The surface covered by the starting nanobody lay mostly on the loops of its target, an ASCH domain-containing protein from Actinomycetes. It was largely nonpolar, with tryptophan, proline, leucine and valine side chains accompanied by a few polar and charged groups.

Target sequence: MTDVRALTIRQPWAALIAHGTKRVENRTWGTAWRDTLLIHAAKQADPYPASVTLVDGADVRSSIIAVATLADIHVCNGKCSPWAEAGCHHWVLSDVRPLAEPVLCKGAQGLWRPHLTQDARRDLHIDFPEGDQSDD

Starting nanobody (VHH) sequence: QVQLVETGGGLVQPGGSLRLSCTASGFTLSDYLMTWYRQAPGKQRELVAVINIDGSRTNYTDSVRGRFTISRDNTKNMVYLQMNSLKPEDTAVYYCNVLLTKSWGQGTQVTVSS

The predicted pose of the binder on its target:
């Protein structure tokens, strides 16, 4: 079973990951954990200019909005991506898949474990495929 | 490795025109919503204009609407700001950037003075 975790991200940054090309999230901390990461849109948004109305999905709150892979975390001078900030831990995301329908749920601080039913895990396509059968 | 470079600034009289250019190295601008910001001495950096990925939608701060035009040429990996009817209050360092990022280049100085 995939060790699924979620990261709560304020809008519009969550929508820029889910529906845009943002693939680096800036944090002051890192982890050795690498697996399926759910992108969760926070209850509260950051203040941002009206121009952000050009970002699809930026109005979604308190919901899982995408599935991703946490591929790498590193620290650099911020030149690895247009999204990277100098001196931050750069959480590198791959295989980002927006959900057709956001899944309403509360967020939490840090890298948290969502309470997902087996039906939710199947619907999000987050478990390993056919080759992960325990028939021995 | 990723870098944005602004060019086209200069000294111009009120009512004049300038065209700013923005190019990128290390990434492709056509994948991003792009912005122009400006910062006058002693003031906070402010948004000037934004353009979506294919250039079909734009928006502007009120003080420049009707005078400034943001555009892009994705085949040349370029974003532009055409500035017409320039006023002394447009004097600032102008920066292009990916929408909502904080990785700024050197910018280009625009000075409007008689």
């Amino acid at each position: 079973m995939t060790d699924v975790r979620a990261l709560t991200i304020r809008q519009p940054w969550a929508a820029l990951i889910a529906h845009g090309t943002k693939r680096v999230e800036n944090r002051t901390w890192g982890t050795a954990w690498r697996d399926t990461l759910l992108i969760h849109a926070a209850k509260q948004a950051d203040p941002y200019p009206a121009s952000v109305t050009l970002v699809d999905g930026a109005d979604v709150r308190s919901s899982i909005i995408a599935v991703a892979t946490l591929a790498d975390i590193h620290v650099c001078n911020g030149k690895c991506s247009p999204w990277a900030e100098a001196g931050c831990h750069h959480w590198v995301l791959s295989d980002v898949r927006p959900l057709a329908e956001p899944v309403l749920c509360k967020g939490a601080q840090g890298l948290w474990r969502p309470h997902l039913t087996q039906d939710a895990r199947r619907d999000l396509h987050i478990d390993f495929p056919e080759g992960d059968q325990s028939d021995d | 490795q990723v870098q944005l470079v602004e060019t086209g600034g200069g000294l111009v009289q009120p009512g004049g025109s300038l065209r700013l250019s923005c190019t990128a190295s290390g990434f492709t601008l056509s994948d991003y919503l792009m912005t122009w910001y400006r910062q006058a001495p002693g003031k906070q950096r402010e948004l000037v204009a934004v353009i979506n990925i294919d250039g079909s939608r734009t928006n502007y701060t009120d003080s420049v609407r009707g005078r400034f035009t943001i555009s892009r040429d994705n085949t040349k990996n370029m974003v532009y700001l055409q500035m017409n009817s320039l006023k002394p209050e447009d004097t600032a360092v102008y920066y292009c950037n990916v929408l909502l990022t904080k990785s700024w280049g050197q910018g280009t100085q625009v000075t409007v003075s008689s």

Numbering runs sequentially along each chain, without an antibody scheme. All structures and binding outcomes were computational estimates, and none was measured.

At the outset, the binder's CDR1 met target Thr21, Pro82 and Trp83, while CDR1 and CDR2 together covered target Leu54. CDR3 reached target Trp13, Val52, Pro82, Trp83 and Glu85, and framework Val2 lay against target Lys79, Ser81 and Pro82. Each candidate was made from, and compared with, the best design up to that point, called the baseline.

## Candidate 1

With T58M in CDR2 and L100G in CDR3, predicted binding persisted essentially unchanged. Binder Leu100 had rested against target Trp13 and Val52, whereas glycine only grazed Trp13, Tyr48 and Trp83. Binder Met58 brushed target Leu54, where threonine had made no lasting contact, and binder Leu99 gained target Tyr48. These gains may have offset the lost side chain. Neither replacement was retained.

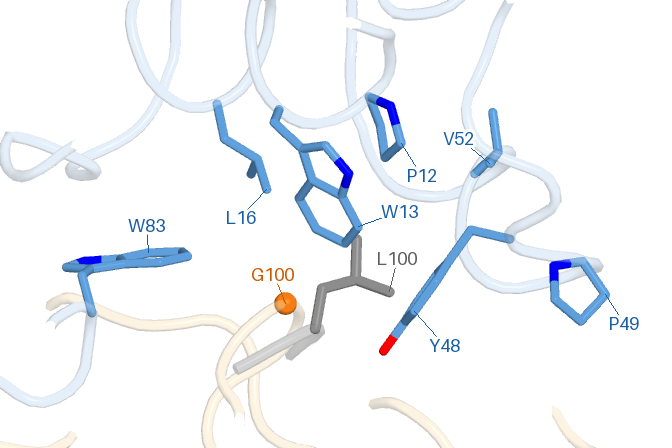
L100G near target Trp13, Tyr48 and Val52, with the old side chain in gray, the new in orange and target residues in blue. The close-ups each come from a single predicted structure, whose polar contacts are dashed; the discussion ignores those that don't recur across predictions.

## Candidate 2

The model suggested that T28S and Y32Q, both in CDR1, left affinity lower than before. No reliable complex emerged, so the new contacts were unknown. Binder Thr28 had lacked a stable contact, but Tyr32 had spanned target Thr21, Pro82 and Trp83, and this baseline may have depended on its ring. The pair was discarded.

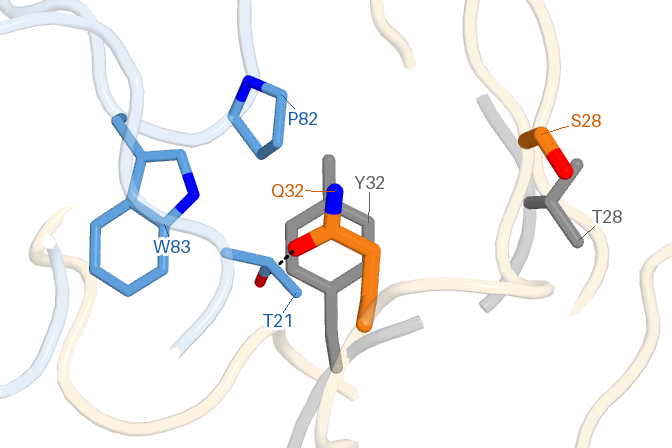
Y32Q and T28S with target Thr21, Pro82 and Trp83.

## Candidate 3

The variant carrying F27R and Y32D in CDR1 and S103P in CDR3 was predicted to bind worse, and could not be placed with confidence. Binder Phe27 and Tyr32 had both lain against target Pro82, while Ser103 had no persistent partner. Substituting charges for two rings beside a nonpolar patch was plausibly costly, although proline could also have distorted CDR3. The baseline stood.

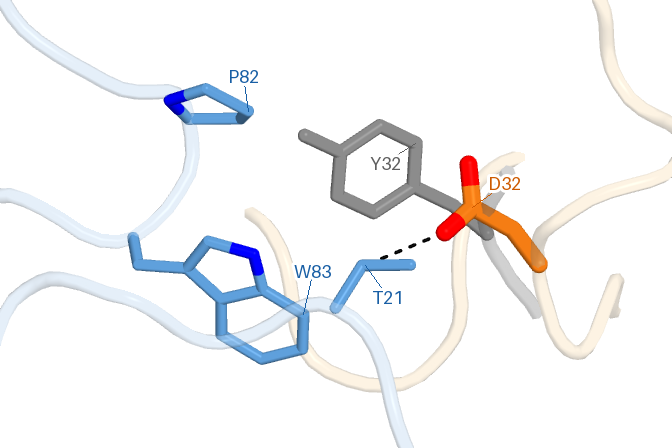
Y32D beside target Thr21, Pro82 and Trp83.

## Candidate 4

For D31L in CDR1, combined with T58M and L100G, the computed result was improved binding. Binder Leu31 kept the aspartate's backbone hydrogen bond to target Thr21 but not its packing there. Met58 again brushed target Leu54, and Gly100 only skimmed target Trp13 and Trp83.

Since the other two replacements had been neutral together in candidate 1, D31L made the difference in this combination, though the contacts did not show why. All three entered the baseline.

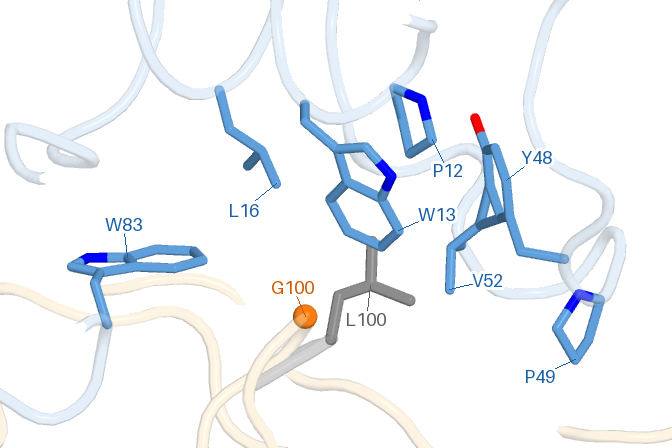
L100G with target Trp13, Leu16, Val52 and Trp83.

## Candidate 5

After T28S in CDR1 and T101W in CDR3, predicted binding improved greatly. Binder position 28 still had no lasting contact. Trp101 lay against target Pro82 and Trp83, as threonine had, but an indole offers a much broader face to such rings. That made it the likelier cause, although it was not tested alone.

The interface also shifted. Binder Val2 and Phe27 left target Pro82, and Leu31 lost its hydrogen bond. Binder Tyr32 settled against target Thr21, Leu33 gained target Val55, and Asn59 gained target Ala50. Both replacements were carried forward.

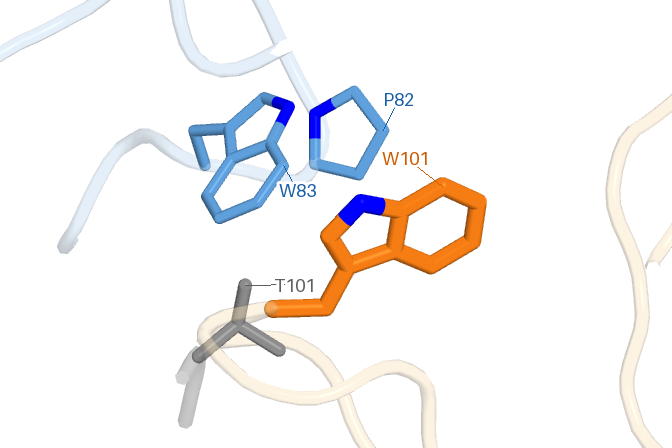
T101W against target Pro82 and Trp83.

## Candidate 6

The model suggested that Y32Q alone left affinity higher than before. Binder Tyr32 had only rested on target Thr21; glutamine kept that contact and added a hydrogen bond, as suits an amide beside a threonine. Binder Asn59 lost its packing with target Ala50.

The same replacement had been part of the weaker candidate 2, when tyrosine also covered target Pro82 and Trp83. With binder Trp101 now on that patch, position 32 was presumably free to take a polar role. This became the baseline.

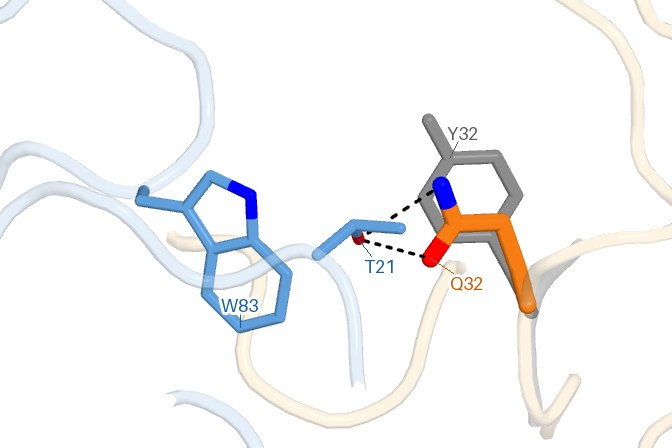
Y32Q near target Thr21 and Trp83.

## Candidate 7

The variant with N52T in CDR2 and G100L and W101S in CDR3 was expected to bind far worse. It yielded no dependable structure. Binder Asn52 had merely brushed target Leu54, so the CDR3 changes were the likelier causes: serine removed the ring covering target Pro82 and Trp83, and leucine restored bulk beside target Trp13. None was kept.

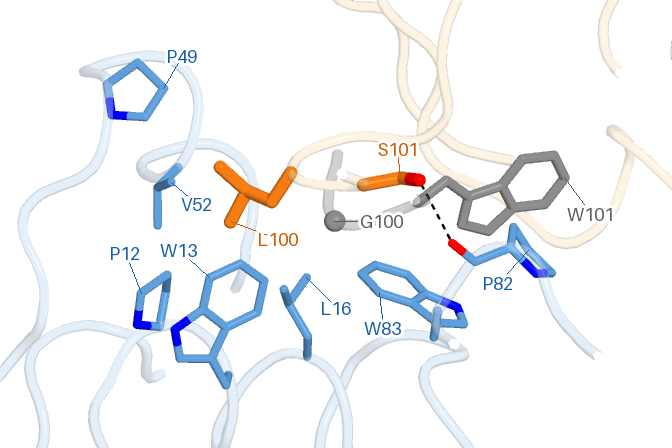
G100L and W101S with target Trp13, Pro82 and Trp83.

## Candidate 8

For N59D in CDR2 and V98T in CDR3, the prediction was weaker binding. Binder Asp59 lay against target Ala50, where asparagine had grazed Thr53 and Leu54, and Thr98 lost valine's faint contact with target Trp83. Added polarity near nonpolar surfaces may have been unfavorable at either position. The baseline was unchanged.

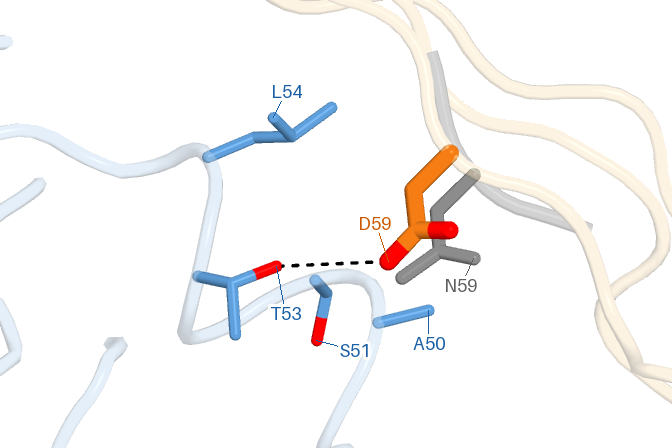
N59D beside target Ala50, Ser51, Thr53 and Leu54.

## Candidate 9

With Q32F and W101S, predicted binding deteriorated sharply. Binder Phe32 gave up glutamine's hold on target Thr21 and lay instead on Pro82 and Trp83, the patch vacated by binder Trp101. Ser101 hydrogen-bonded to the backbone of target Pro82, while binder Lys102 lost its own backbone bond there and its contact with target Ala84.

Binder Gln1 and Val2 gained target Lys79, but neither this nor the substitute ring appeared to compensate. Both replacements were dropped.

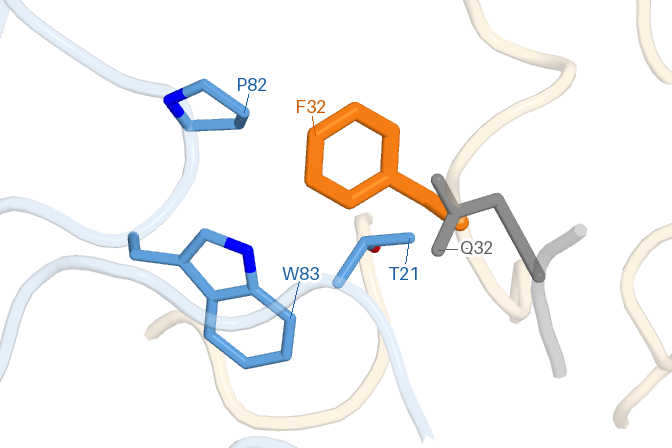
Q32F with target Thr21, Pro82 and Trp83.

## Candidate 10

The model suggested that L33R in CDR1 lowered affinity. Binder Leu33 had nestled against target Leu54 and Val55. Arginine kept Val55 but traded the packing on Leu54 for a hydrogen bond to its backbone, and binder Leu31 lost contact with target Thr21. The new bond apparently did not repay the loss of a hydrophobic fit, and leucine was retained.

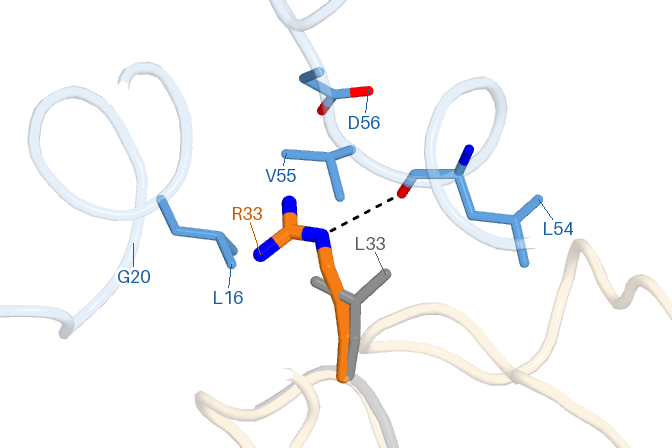
L33R near target Leu54, Val55 and Asp56.

## Candidate 11

The V98E and G100M variant, altered only in CDR3, was predicted to bind far worse and had no trustworthy placement. Binder Val98 and Gly100 had both lightly touched target Trp83, and Gly100 also Trp13. A carboxylate near these rings, crowding by methionine, or both could have been responsible. Neither was adopted.

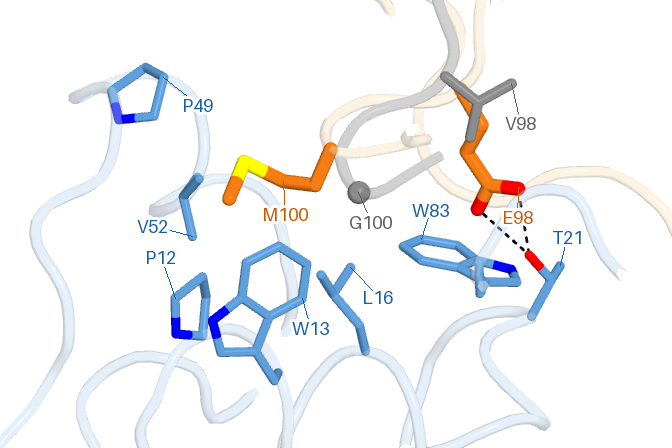
G100M and V98E with target Trp13, Thr21 and Trp83.

## Candidate 12

For S103N in CDR3, computed binding held about steady. Binder Ser103 had grazed target Pro82, and asparagine extended this light contact to Gly78 and Ser81. The position seemed peripheral enough to accept either small polar residue, and serine stayed in the baseline.

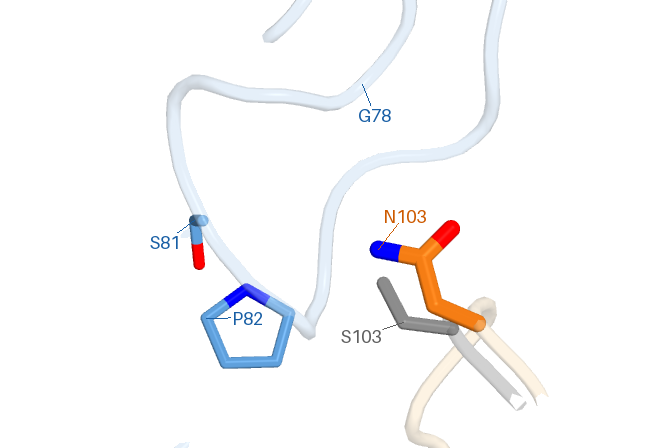
S103N beside target Gly78, Ser81 and Pro82.

## Candidate 13

After G100V and W101I, predicted binding fell steeply, and no reliable complex was obtained. Isoleucine is hydrophobic but lacks the flat face that binder Trp101 had presented to target Pro82 and Trp83. Valine added a branched side chain near target Trp13 and probably restricted the CDR3 backbone. Their effects could not be separated, and both were discarded.

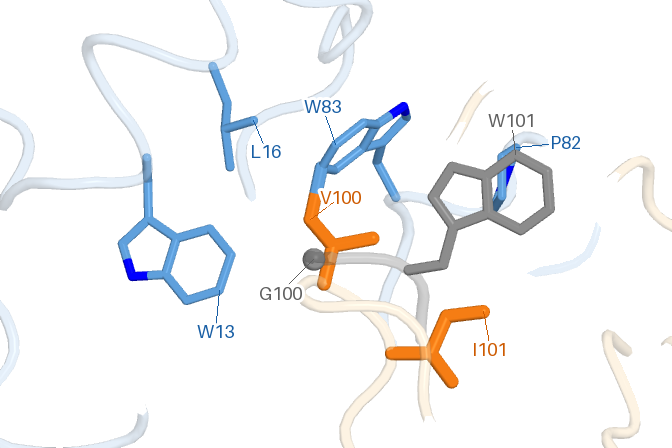
G100V and W101I with target Trp13, Leu16, Pro82 and Trp83.

## Candidate 14

The model suggested that Q32L, together with L99V in CDR3, left affinity far lower than before. Binder Leu32 still met target Thr21 but could not form glutamine's hydrogen bond. Binder Leu99 had reached target Trp13 and Leu16, whereas the shorter valine reached only Trp13. A new contact between binder Val50 and target Ala50 apparently did not offset these losses. The baseline stood.

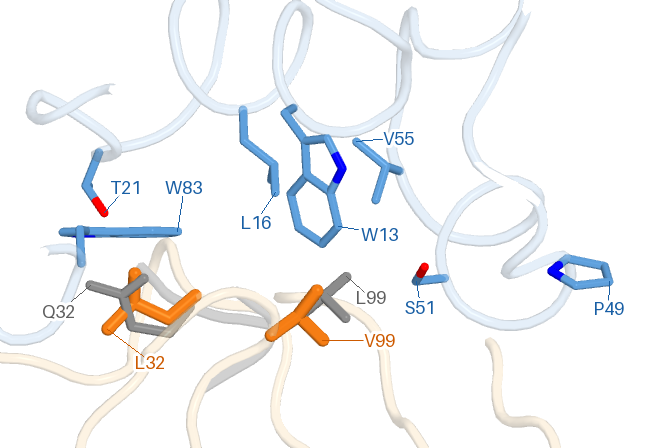
L99V and Q32L with target Trp13, Leu16 and Thr21.

## Candidate 15

The variant with R57L in CDR2 and G100Q was expected to bind far worse. Binder Arg57 had hydrogen-bonded to the backbone of target Thr53 and Leu54, lain against Leu54 and formed a salt bridge with Asp56. Leucine preserved only the nonpolar contact.

Binder Gln100 pressed against target Trp13, Lys22 and Trp83 and hydrogen-bonded to Lys22. Losing the arginine's polar network may have outweighed these gains, or the glutamine may itself have strained the loop. Neither was kept.

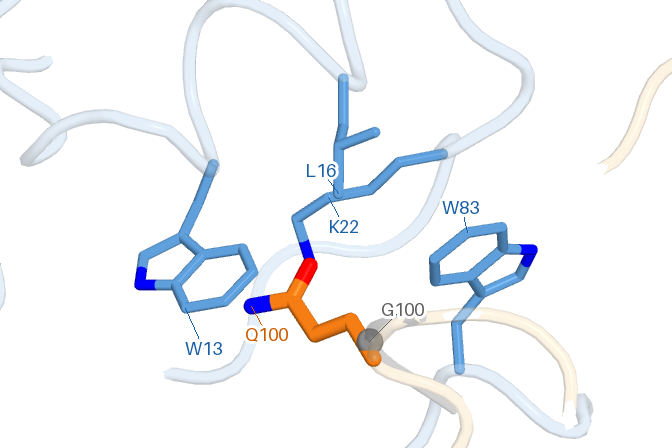
G100Q among target Trp13, Leu16, Lys22 and Trp83.

## Candidate 16

For Q32W, M58I and G100F, the prediction was much weaker binding, with no convincing arrangement of the complex. Large rings replaced both the binder's hydrogen-bonding partner for target Thr21 and the glycine beside target Trp13 and Trp83, so crowding was plausible. Binder Met58 had only skimmed target Leu54. All three were dropped.

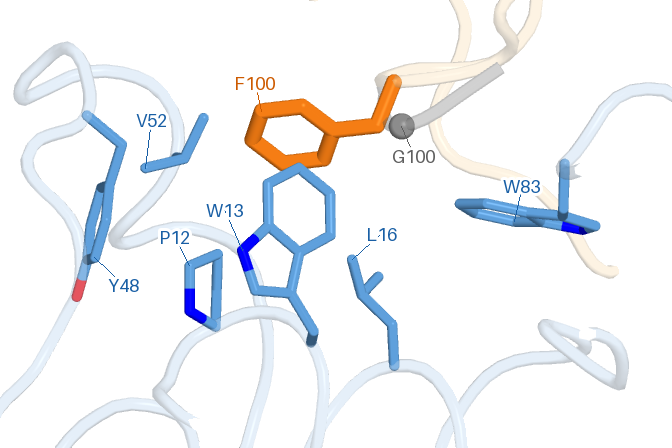
G100F with target Trp13, Leu16, Tyr48 and Trp83.

## Candidate 17

With V50A and I51S in CDR2 and V98L in CDR3, predicted binding deteriorated greatly. Binder Val50 had sat against target Leu54, whereas alanine only grazed Ser51 and Leu54. Binder position 51 kept its faint contact with target Leu54, Leu98 lost touch with target Trp83, and Leu31 left target Thr21. Thinner cover of Leu54 may have mattered, as may the loss of isoleucine's support within the nanobody fold. The baseline was retained.

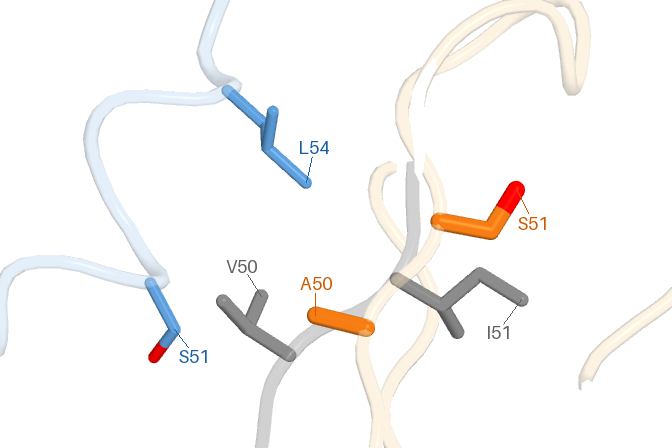
V50A and I51S near target Ser51 and Leu54.

## Candidate 18

The model suggested that K102Y in CDR3 left affinity about where it was. Binder Tyr102 preserved lysine's backbone hydrogen bond with target Pro82 and its contacts with Ala84 and Glu85. It added target Trp83, while binder Asn59 regained target Ala50. The position therefore seemed to depend more on its backbone than on its charge. Lysine was kept.

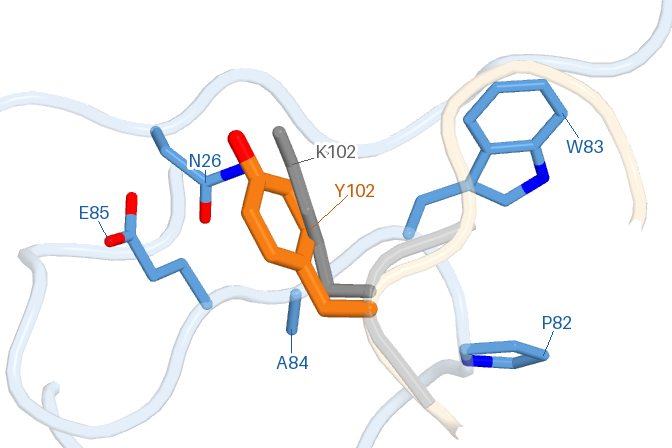
K102Y with target Pro82, Trp83, Ala84 and Glu85.

## The final design and its interface

The best design overall was candidate 6, carrying T28S, D31L, Y32Q, T58M, L100G and T101W. Its interface was confidently modelled, and its predicted binding was far better than that of the starting nanobody.

Final sequence: QVQLVETGGGLVQPGGSLRLSCTASGFSLSLQLMTWYRQAPGKQRELVAVINIDGSRMNYTDSVRGRFTISRDNTKNMVYLQMNSLKPEDTAVYYCNVLGWKSWGQGTQVTVSS

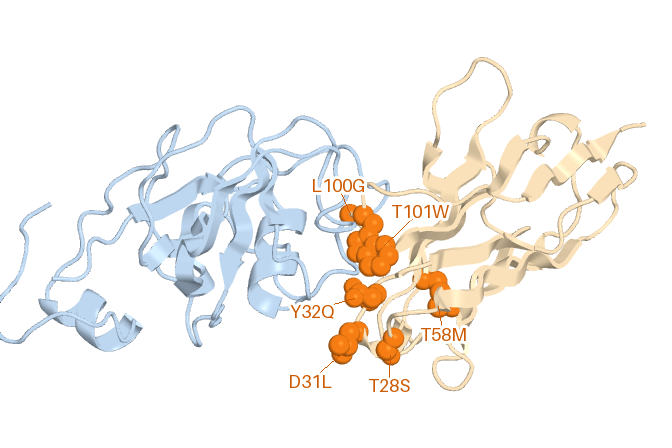
The whole final complex, with the target in pale blue, the binder in pale orange and side chains that differ from the start as orange spheres.

The predictions favored a broad aromatic face on target Pro82 and Trp83, supplied by binder Trp101 and flanked by a backbone hydrogen bond from position 102, where lysine and tyrosine served about equally. With that patch covered, they favored glutamine at binder position 32 to hydrogen-bond with target Thr21, alongside Leu31.

Target Leu54 and Val55 were best met by aliphatic side chains, binder Leu33 and Val50, while binder Arg57 engaged the loop's backbone and target Asp56. Binder Leu99 was long enough to reach both target Trp13 and Leu16, and framework Leu47 covered target Ala50.

The predictions argued against arginine at binder position 33, shrinking positions 50, 99 or 101, and removing the polar groups at 32 or 57. Once Trp101 was present, every candidate that enlarged Gly100 also fared far worse. Apart from the result at position 33, these cautions came from combined replacements, so they apply more firmly to those combinations than to any single residue.